# Reading a Binding Surface, One Replacement at a Time

The surface our binder covers is a mixed one: helices and strands offer charged side chains, and a nearby loop offers greasy ones. It belongs to an HTH hxlR-type domain-containing protein from Clostridia. The binder is a nanobody, a single antibody domain that reaches out with three loops, CDR1, CDR2 and CDR3.

Target sequence: MSSHENCPCMAQCPLNRALKLIGGKWKMQILCSLHNNGPTRYNQLKRTLDGVSNTVLAGALRELEVDGLVVRREFLEVPVRVEYDIAEQSRSLIPILDQLGRWCDSLSAEGGNTANSGDDPADNGGAAL

Starting nanobody: QVQLVESGGGLVQAGGSLRLSCAASGFTSGFGAAAWYRQAPGKEREWVAAISSDGNQTRYADSVKGRFTISRDNAKNTVYLQMNSLKPEDTAVYYCNVLIFIEGEEIREYWGQGTQVTVSA

Predicted complex (target, then binder):
């Protein structure tokens, strides 16, 4: 997986650090949803992420917030409104996640063939943006 | 269980000052945005001030701007309302309203029992 001799994919591997930040079932989906939909209230995010429990979503959002990948914004209206949004530093991650999704789509194209159906591994790649 | 303890109310002469406190405990998640409300006898509860969870944004009702200051100490999970230049019309029961992030729900709203502020002429 690493570039040949240049990546010590052990305790200090960048991919291991990436997994610590965005690993698990839901964190990448949360980031993509916030990117695509903009600032979102918790309950709307839960509805968008079909099948996520409150416990799992709340925990994932808290970890993403602590890690600086998601921001929680509070609007001091009456009553106070709270929204989640992608953090600025996470915007460069979105194209990477889109490419990962397209790669996964290419595997489900029968036989794992990278055949060039060419240029369109999935029409919804933009939705993950 | 989440608990809110309000204190600092009392009797004060017009022109005087009081500092209200609302200490929150009994949660493991996040102490979020907070607000103060007040209810005078025979009137509806009205909003007074609000503060964001990090303390960087504040907002005030027009009737208290320049006289009241909301603040917070997140190390103590406490919200304050400094009330200066008090007027008889500030007489009310003051309620602390806090948003607490509880695991399993994004936000839950909690209210204190209220603390009486009485401003005599």

Residues are counted straight along each chain, not by an antibody numbering scheme. On the target, R62 and E65 sit on a helix, R72, E74 and V82 on strands, and L76, V78 and V80 in loops. Each design changes the parent, meaning the best design so far. Structures and outcomes alike are computed by models, and no experiment has checked them. For the starting parent, the model cannot settle on how the nanobody sits.

## 1. I51W

Q: I51 is a greasy residue in the binder's CDR2. What does a much larger aromatic side chain do there?

A: I51W is predicted to bind worse, so the parent stays. Neither version has a trustworthy placement, so contacts cannot explain the result. Tryptophan's extra bulk may be hard to fit, but that is only an inference.

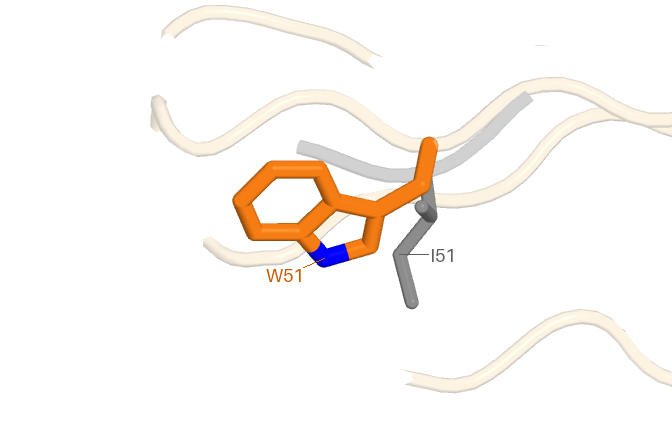
Close-up of I51W, with the old side chain in gray and the new one in orange; no target residue, which would be blue, is close enough to be drawn. Dashes in these pictures mark polar contacts in a single prediction; the text goes by what most predictions agree on, which may be fewer bonds.

## 2. I51Q, R59Q and L99V

Q: Now three replacements arrive together. I51Q swaps grease for polarity in CDR2, R59Q removes a positive charge from the same loop, and L99V trims a side chain in CDR3. What is the combined effect?

A: A predicted loss, and the parent is kept. The model still gives no dependable placement before or after, so the contacts are silent. Nor can we say which of the three does the harm.

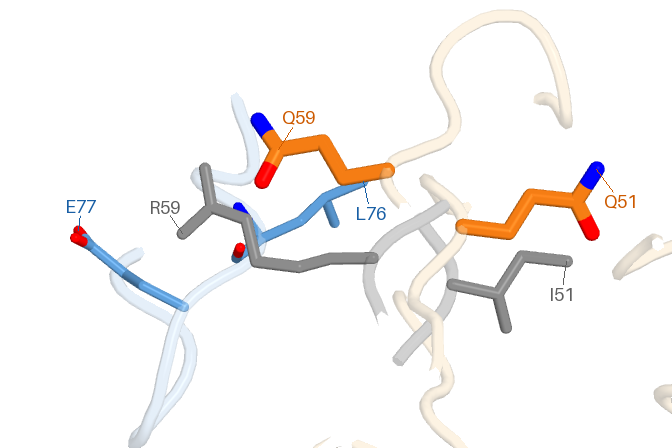
Close-up of I51Q and R59Q near target residues L76 and E77.

## 3. G30P

Q: G30 lies in CDR1. Glycine is the most flexible residue and proline among the stiffest. Does the swap matter?

A: Hardly: predicted binding is about the same, and the parent does not change. With no reliable pose on either side, we learn only that this stiffening makes no clear difference here.

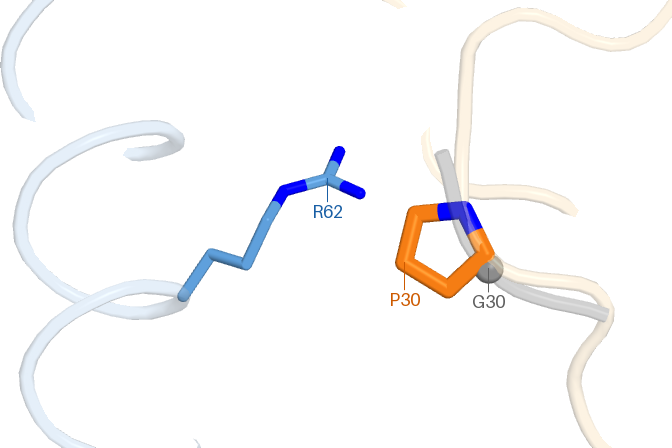
Close-up of G30P beside target residue R62.

## 4. L99Q

Q: L99 is a greasy CDR3 residue. What if it becomes polar, with nothing else altered?

A: L99Q is predicted to bind about as well as the parent, which remains in place. The interface is still unresolved, so no contact accounts for this. Polarity at 99 is at least tolerated in this setting.

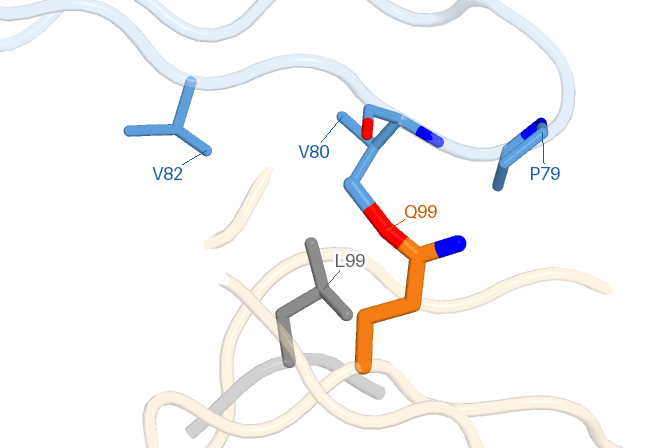
Close-up of L99Q near target residues P79, V80 and V82.

## 5. I51L, F101V and I107V

Q: These three replacements keep everything greasy. I51L reshapes a CDR2 side chain, while F101V and I107V shorten two in CDR3, the first also losing its aromatic ring. Is like-for-like safe?

A: Not as a set; the trio is predicted to diminish binding, and the parent holds. Its contacts remain uncertain throughout, and the three effects cannot be separated.

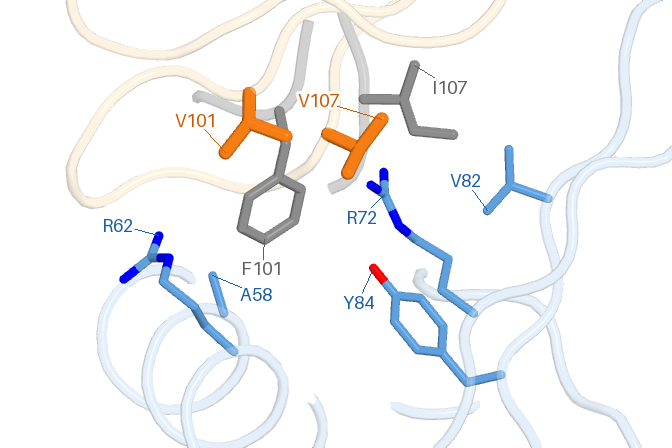
Close-up of F101V and I107V, with target residues A58, R62, R72, V82 and Y84.

## 6. S29Y

Q: S29 is a small polar residue in CDR1. What might a large aromatic ring do in its place?

A: It is predicted to boost binding, and S29Y becomes the new parent. The model now offers a readable interface, in which the binder's Y29 lies against the target's R62. A likely reason is that the broad ring gives arginine's long side chain something to rest on, as serine could not.

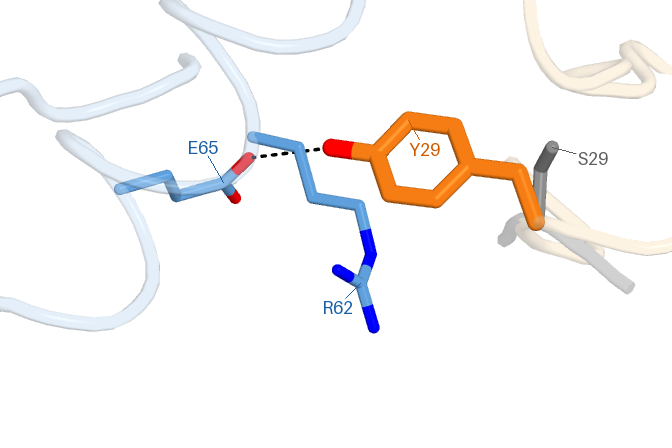
Close-up of S29Y with target residues R62 and E65.

## 7. G32Y, S52I and S53Y

Q: Next, G32Y puts a ring in CDR1, while S52I and S53Y replace two small polar residues in CDR2 with bulkier ones. How does the new parent take it?

A: Badly: a large predicted loss, so S29Y stays the parent. There, G32 grazes the target's E74, S52 lightly meets E74 and L76, and S53 hydrogen-bonds to E74 through both backbone and side chain. The new design has no dependable pose. Added bulk may crowd out those bonds, though no single replacement can be blamed.

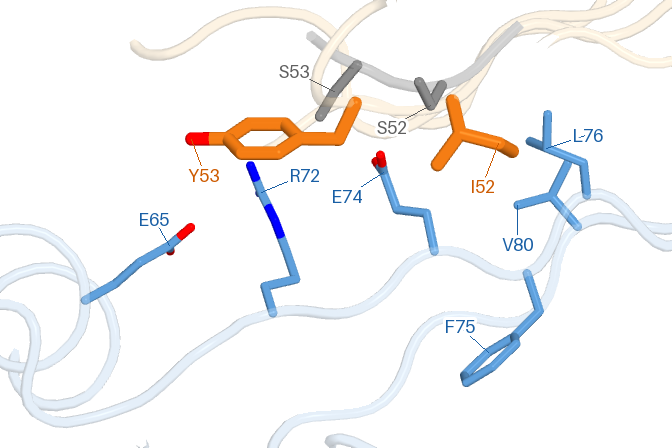
Close-up of S52I and S53Y around target residues E65, R72, E74 and L76.

## 8. G32R

Q: What if only G32 changes, this time to a long, positively charged arginine?

A: G32R is predicted to bind worse, and the parent is retained. That may surprise you, since the glycine it replaces skims the target's acidic E74. But the model loses its grip on the pose, so the contacts do not tell us why opposite charges fail to help.

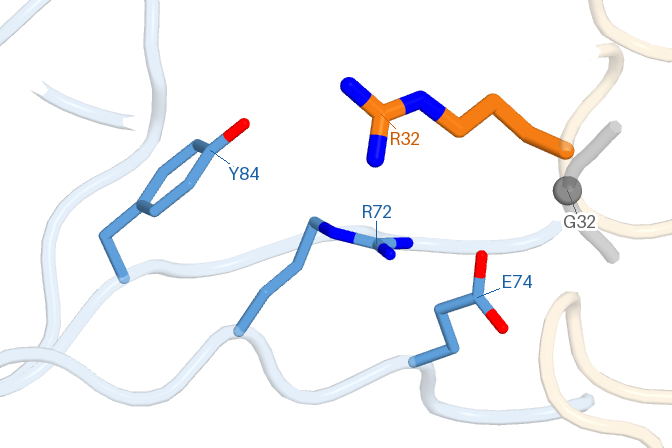
Close-up of G32R near target residues R72, E74 and Y84.

## 9. G32M, F101Y and G104R

Q: G32M tries a long greasy side chain in CDR1. In CDR3, F101Y adds a hydroxyl to a ring, and G104R turns a glycine into a large charged residue. What comes of the three together?

A: Another predicted loss; the parent stands. In it, F101 lies against R72, and G104 lightly meets N54, T55 and A58 on the target. Neither contact can be confirmed afterwards. Bulk at the two glycines is a plausible problem, but the design does not isolate it.

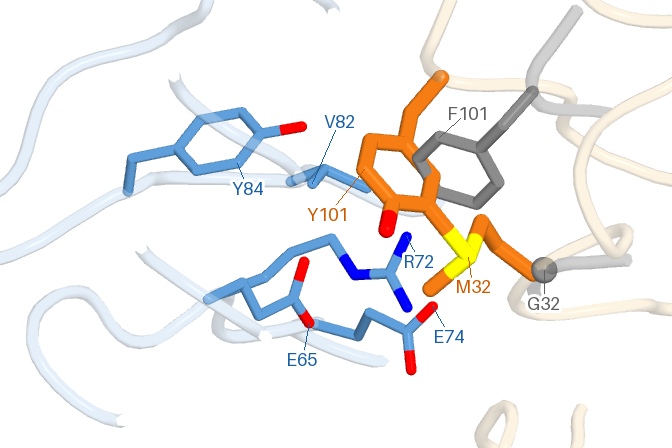
Close-up of G32M and F101Y among target residues E65, R72, E74, V82 and Y84.

## 10. A50V, S53Y and G104P

Q: Here A50V slightly enlarges a greasy CDR2 residue, S53Y places a ring in that loop, and G104P stiffens CDR3. Can the interface absorb all three?

A: The predicted loss is large, and the parent is unchanged. At stake are A50's contact with L76, S53's two hydrogen bonds to E74 and G104's light touches on the helix. None is reliably seen in the new design. Size may again be the trouble, but the replacements are tangled together.

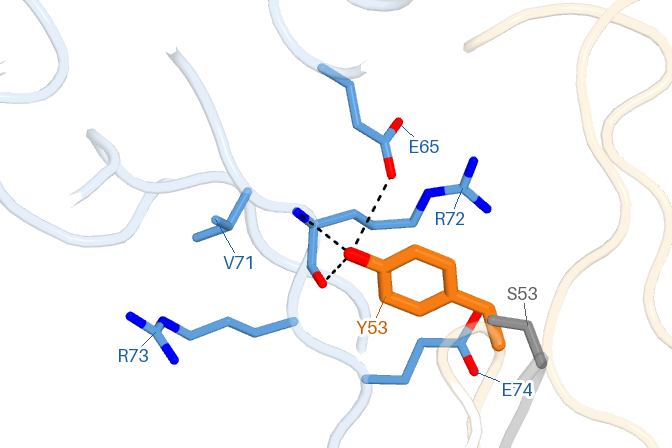
Close-up of S53Y with target residues E65, R72, R73 and E74.

## 11. I107E

Q: I107 is a greasy residue in CDR3. What does a negative charge do there?

A: Binding is predicted to improve, and I107E is carried forward with S29Y. The old isoleucine only brushed V82. The new glutamate forms a salt bridge with the target's R72, and that pairing of opposite charges probably helps. One blemish: E107 also sits near E74, which is negative too.

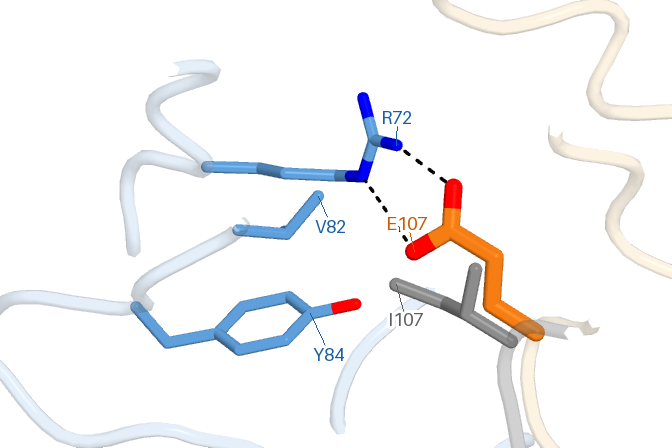
Close-up of I107E near target residues R72, V82 and Y84.

## 12. G32R, S52N and F101G

Q: Arginine returns to position 32, now in a parent that carries E107. With it come S52N, a modest polar swap in CDR2, and F101G, which strips a ring from CDR3. What now?

A: A large predicted gain, and this design becomes the parent. R32 forms a salt bridge with the target's E65 and lies along R72, despite their matching charges. N52 keeps the light touches S52 had, while G101 gives up the contact with R72. E107 now rests against R72 and is no longer close to E74. The new charge pairing is a reasonable explanation, but the three replacements share the credit.

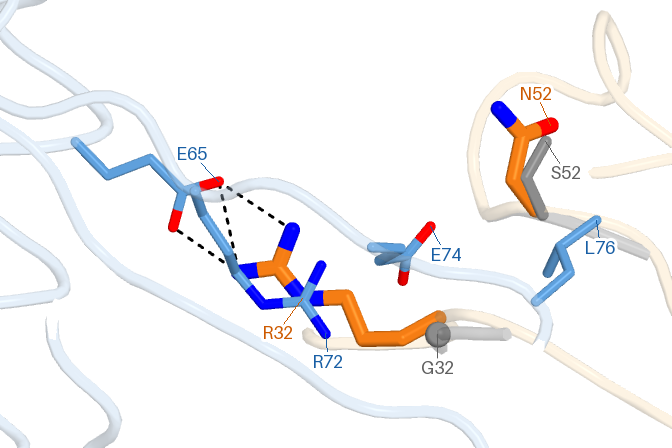
Close-up of G32R and S52N with target residues E65, R72, E74 and L76.

## 13. A33G, S53T and L99E

Q: A33G removes a small side chain from CDR1, S53T adds a little bulk in CDR2, and L99E brings a negative charge into CDR3. Are such modest changes harmless?

A: Far from it: together they are predicted to bind much worse, and the parent stays. There, A33 touches V80 and its backbone hydrogen-bonds to E74, S53 bonds twice to E74, and L99 skims R72 and V82. No pose can be trusted afterwards, so the cause stays open.

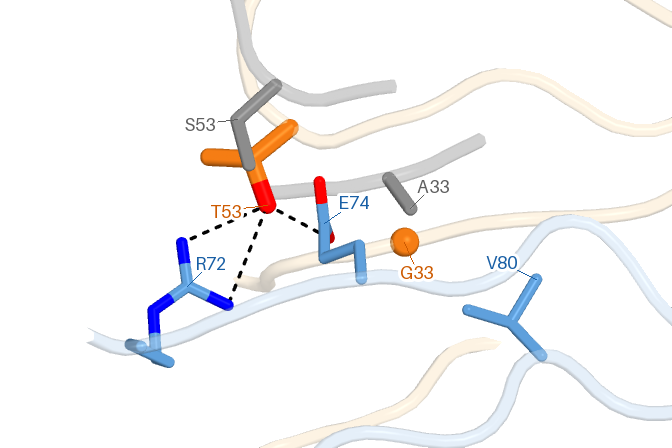
Close-up of A33G and S53T near target residues R72, E74 and V80.

## 14. A33L

Q: What if A33 alone changes, to a larger greasy leucine?

A: A33L brings a large predicted loss; the parent is kept. Leucine does gain surface, touching E74, L76 and V80. Yet the backbone hydrogen bond to E74 disappears, and the binder's Y37 leaves V78. Leucine is probably too big for a spot that suits alanine.

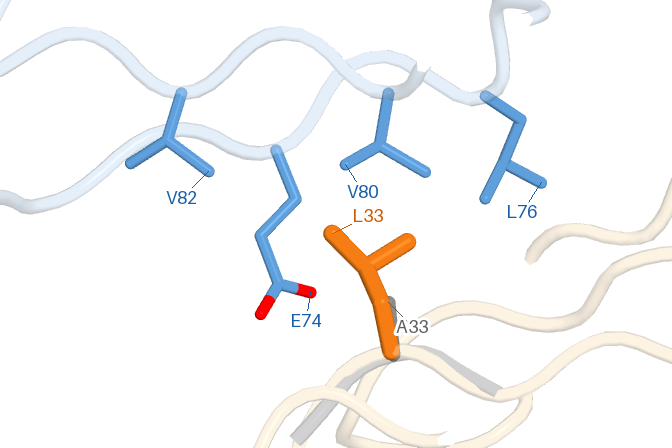
Close-up of A33L against target residues E74, L76, V80 and V82.

## 15. S53Y

Q: We have met S53Y in company. What does it do on its own?

A: By itself it is predicted to diminish binding greatly, so the parent remains. The backbone hydrogen bond to E74 survives, but the one from serine's side chain is gone, as is Y37's contact with V78. The likely reading is that a small polar side chain suits this place and a bulky ring does not.

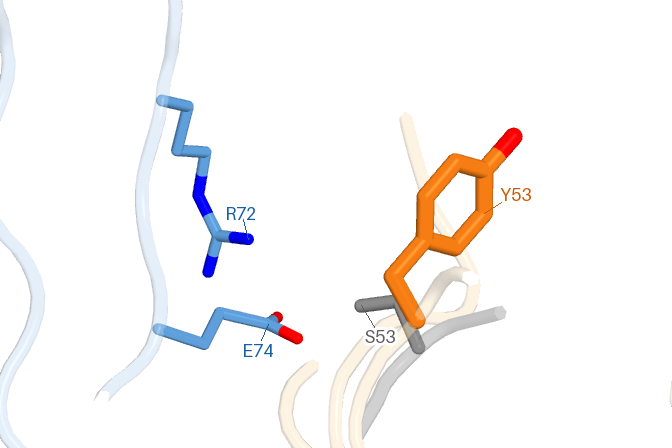
Close-up of S53Y with target residues R72 and E74.

## 16. R32L

Q: Suppose R32 keeps some length but loses its charge. Is leucine enough?

A: No; R32L is predicted to bind far worse, and the parent is retained. L32 still reaches R72 and adds V82, but the salt bridge with E65 is lost. The whole pose shifts: A33 and G104 lose backbone hydrogen bonds to E74 and T55, and E106 leaves Y42. N52 gains contact with E74, and S53 a hydrogen bond to R72, without making up the difference. The missing charge is the simplest explanation.

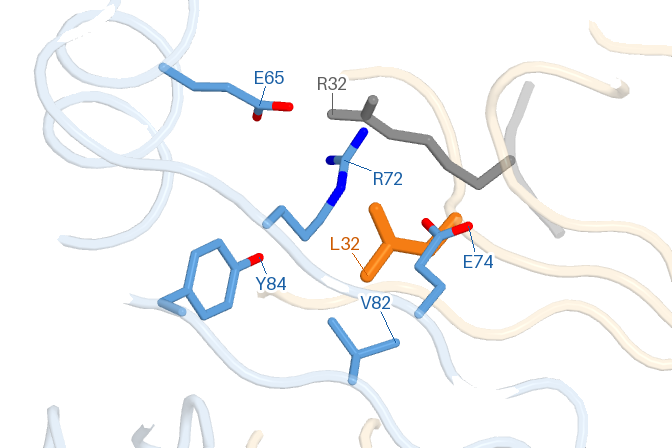
Close-up of R32L among target residues E65, R72, E74, V82 and Y84.

## 17. I51V

Q: Back to I51. What does trimming it slightly, to valine, change?

A: Next to nothing: predicted binding is about the same, and the parent stays. Both side chains only graze L76, so a small change in size has little to act on.

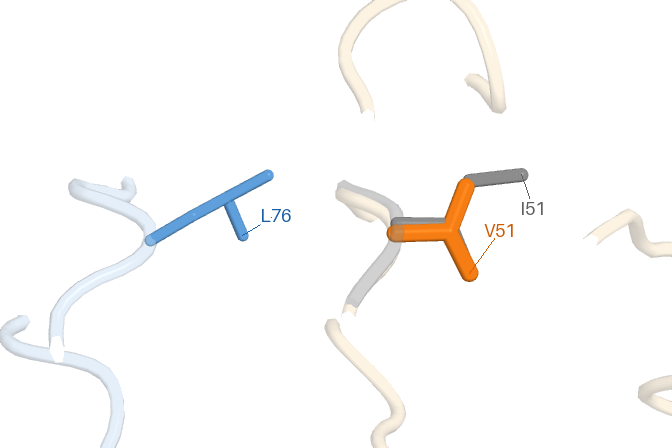
Close-up of I51V beside target residue L76.

## The design that stands

The overall best is the design carrying S29Y, G32R, S52N, F101G and I107E, predicted to bind far better than the starting nanobody.

Final nanobody: QVQLVESGGGLVQAGGSLRLSCAASGFTYGFRAAAWYRQAPGKEREWVAAINSDGNQTRYADSVKGRFTISRDNAKNTVYLQMNSLKPEDTAVYYCNVLIGIEGEEEREYWGQGTQVTVSA

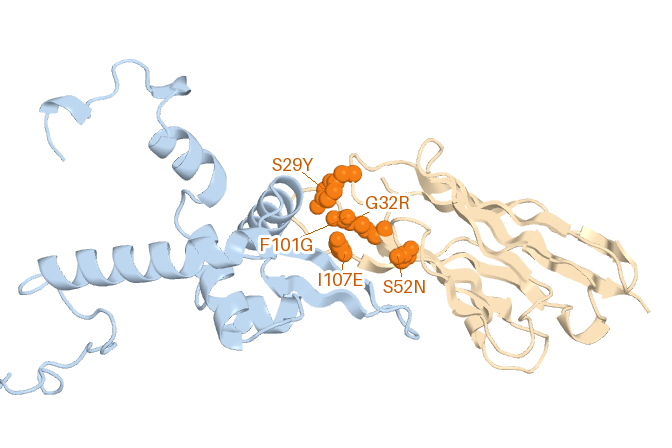
The whole final complex, target in pale blue and binder in pale orange, with the side chains that differ from the start as orange spheres.

## What this target wants from a binder

The predictions favor charges placed to match the target's own. Position 107 does well with a negative side chain facing R72. Position 32 wants a positive one facing E65, at least once E107 is present: arginine alone did not help in the earlier parent, and leucine is a poor substitute in the later one.

At position 29, an aromatic ring against R62 is favored over serine. Position 53 calls for a small polar residue, because serine bonds to E74 and tyrosine alone costs a great deal. Position 33 prefers alanine to leucine; glycine was tried only in company, so its own effect is unknown.

Around the greasy loop, A50 and R59 meet L76, while Y37 and W47 meet V78. R59 also hydrogen-bonds to L76's backbone through its side chain. These look worth keeping, though no design tests any of them alone. The same caution covers G104, whose backbone bonds to T55. Position 51 accepts valine but not tryptophan.

What to avoid, then, is bulk at 33 and 53, and the loss of positive charge at 32 once its salt bridge has formed.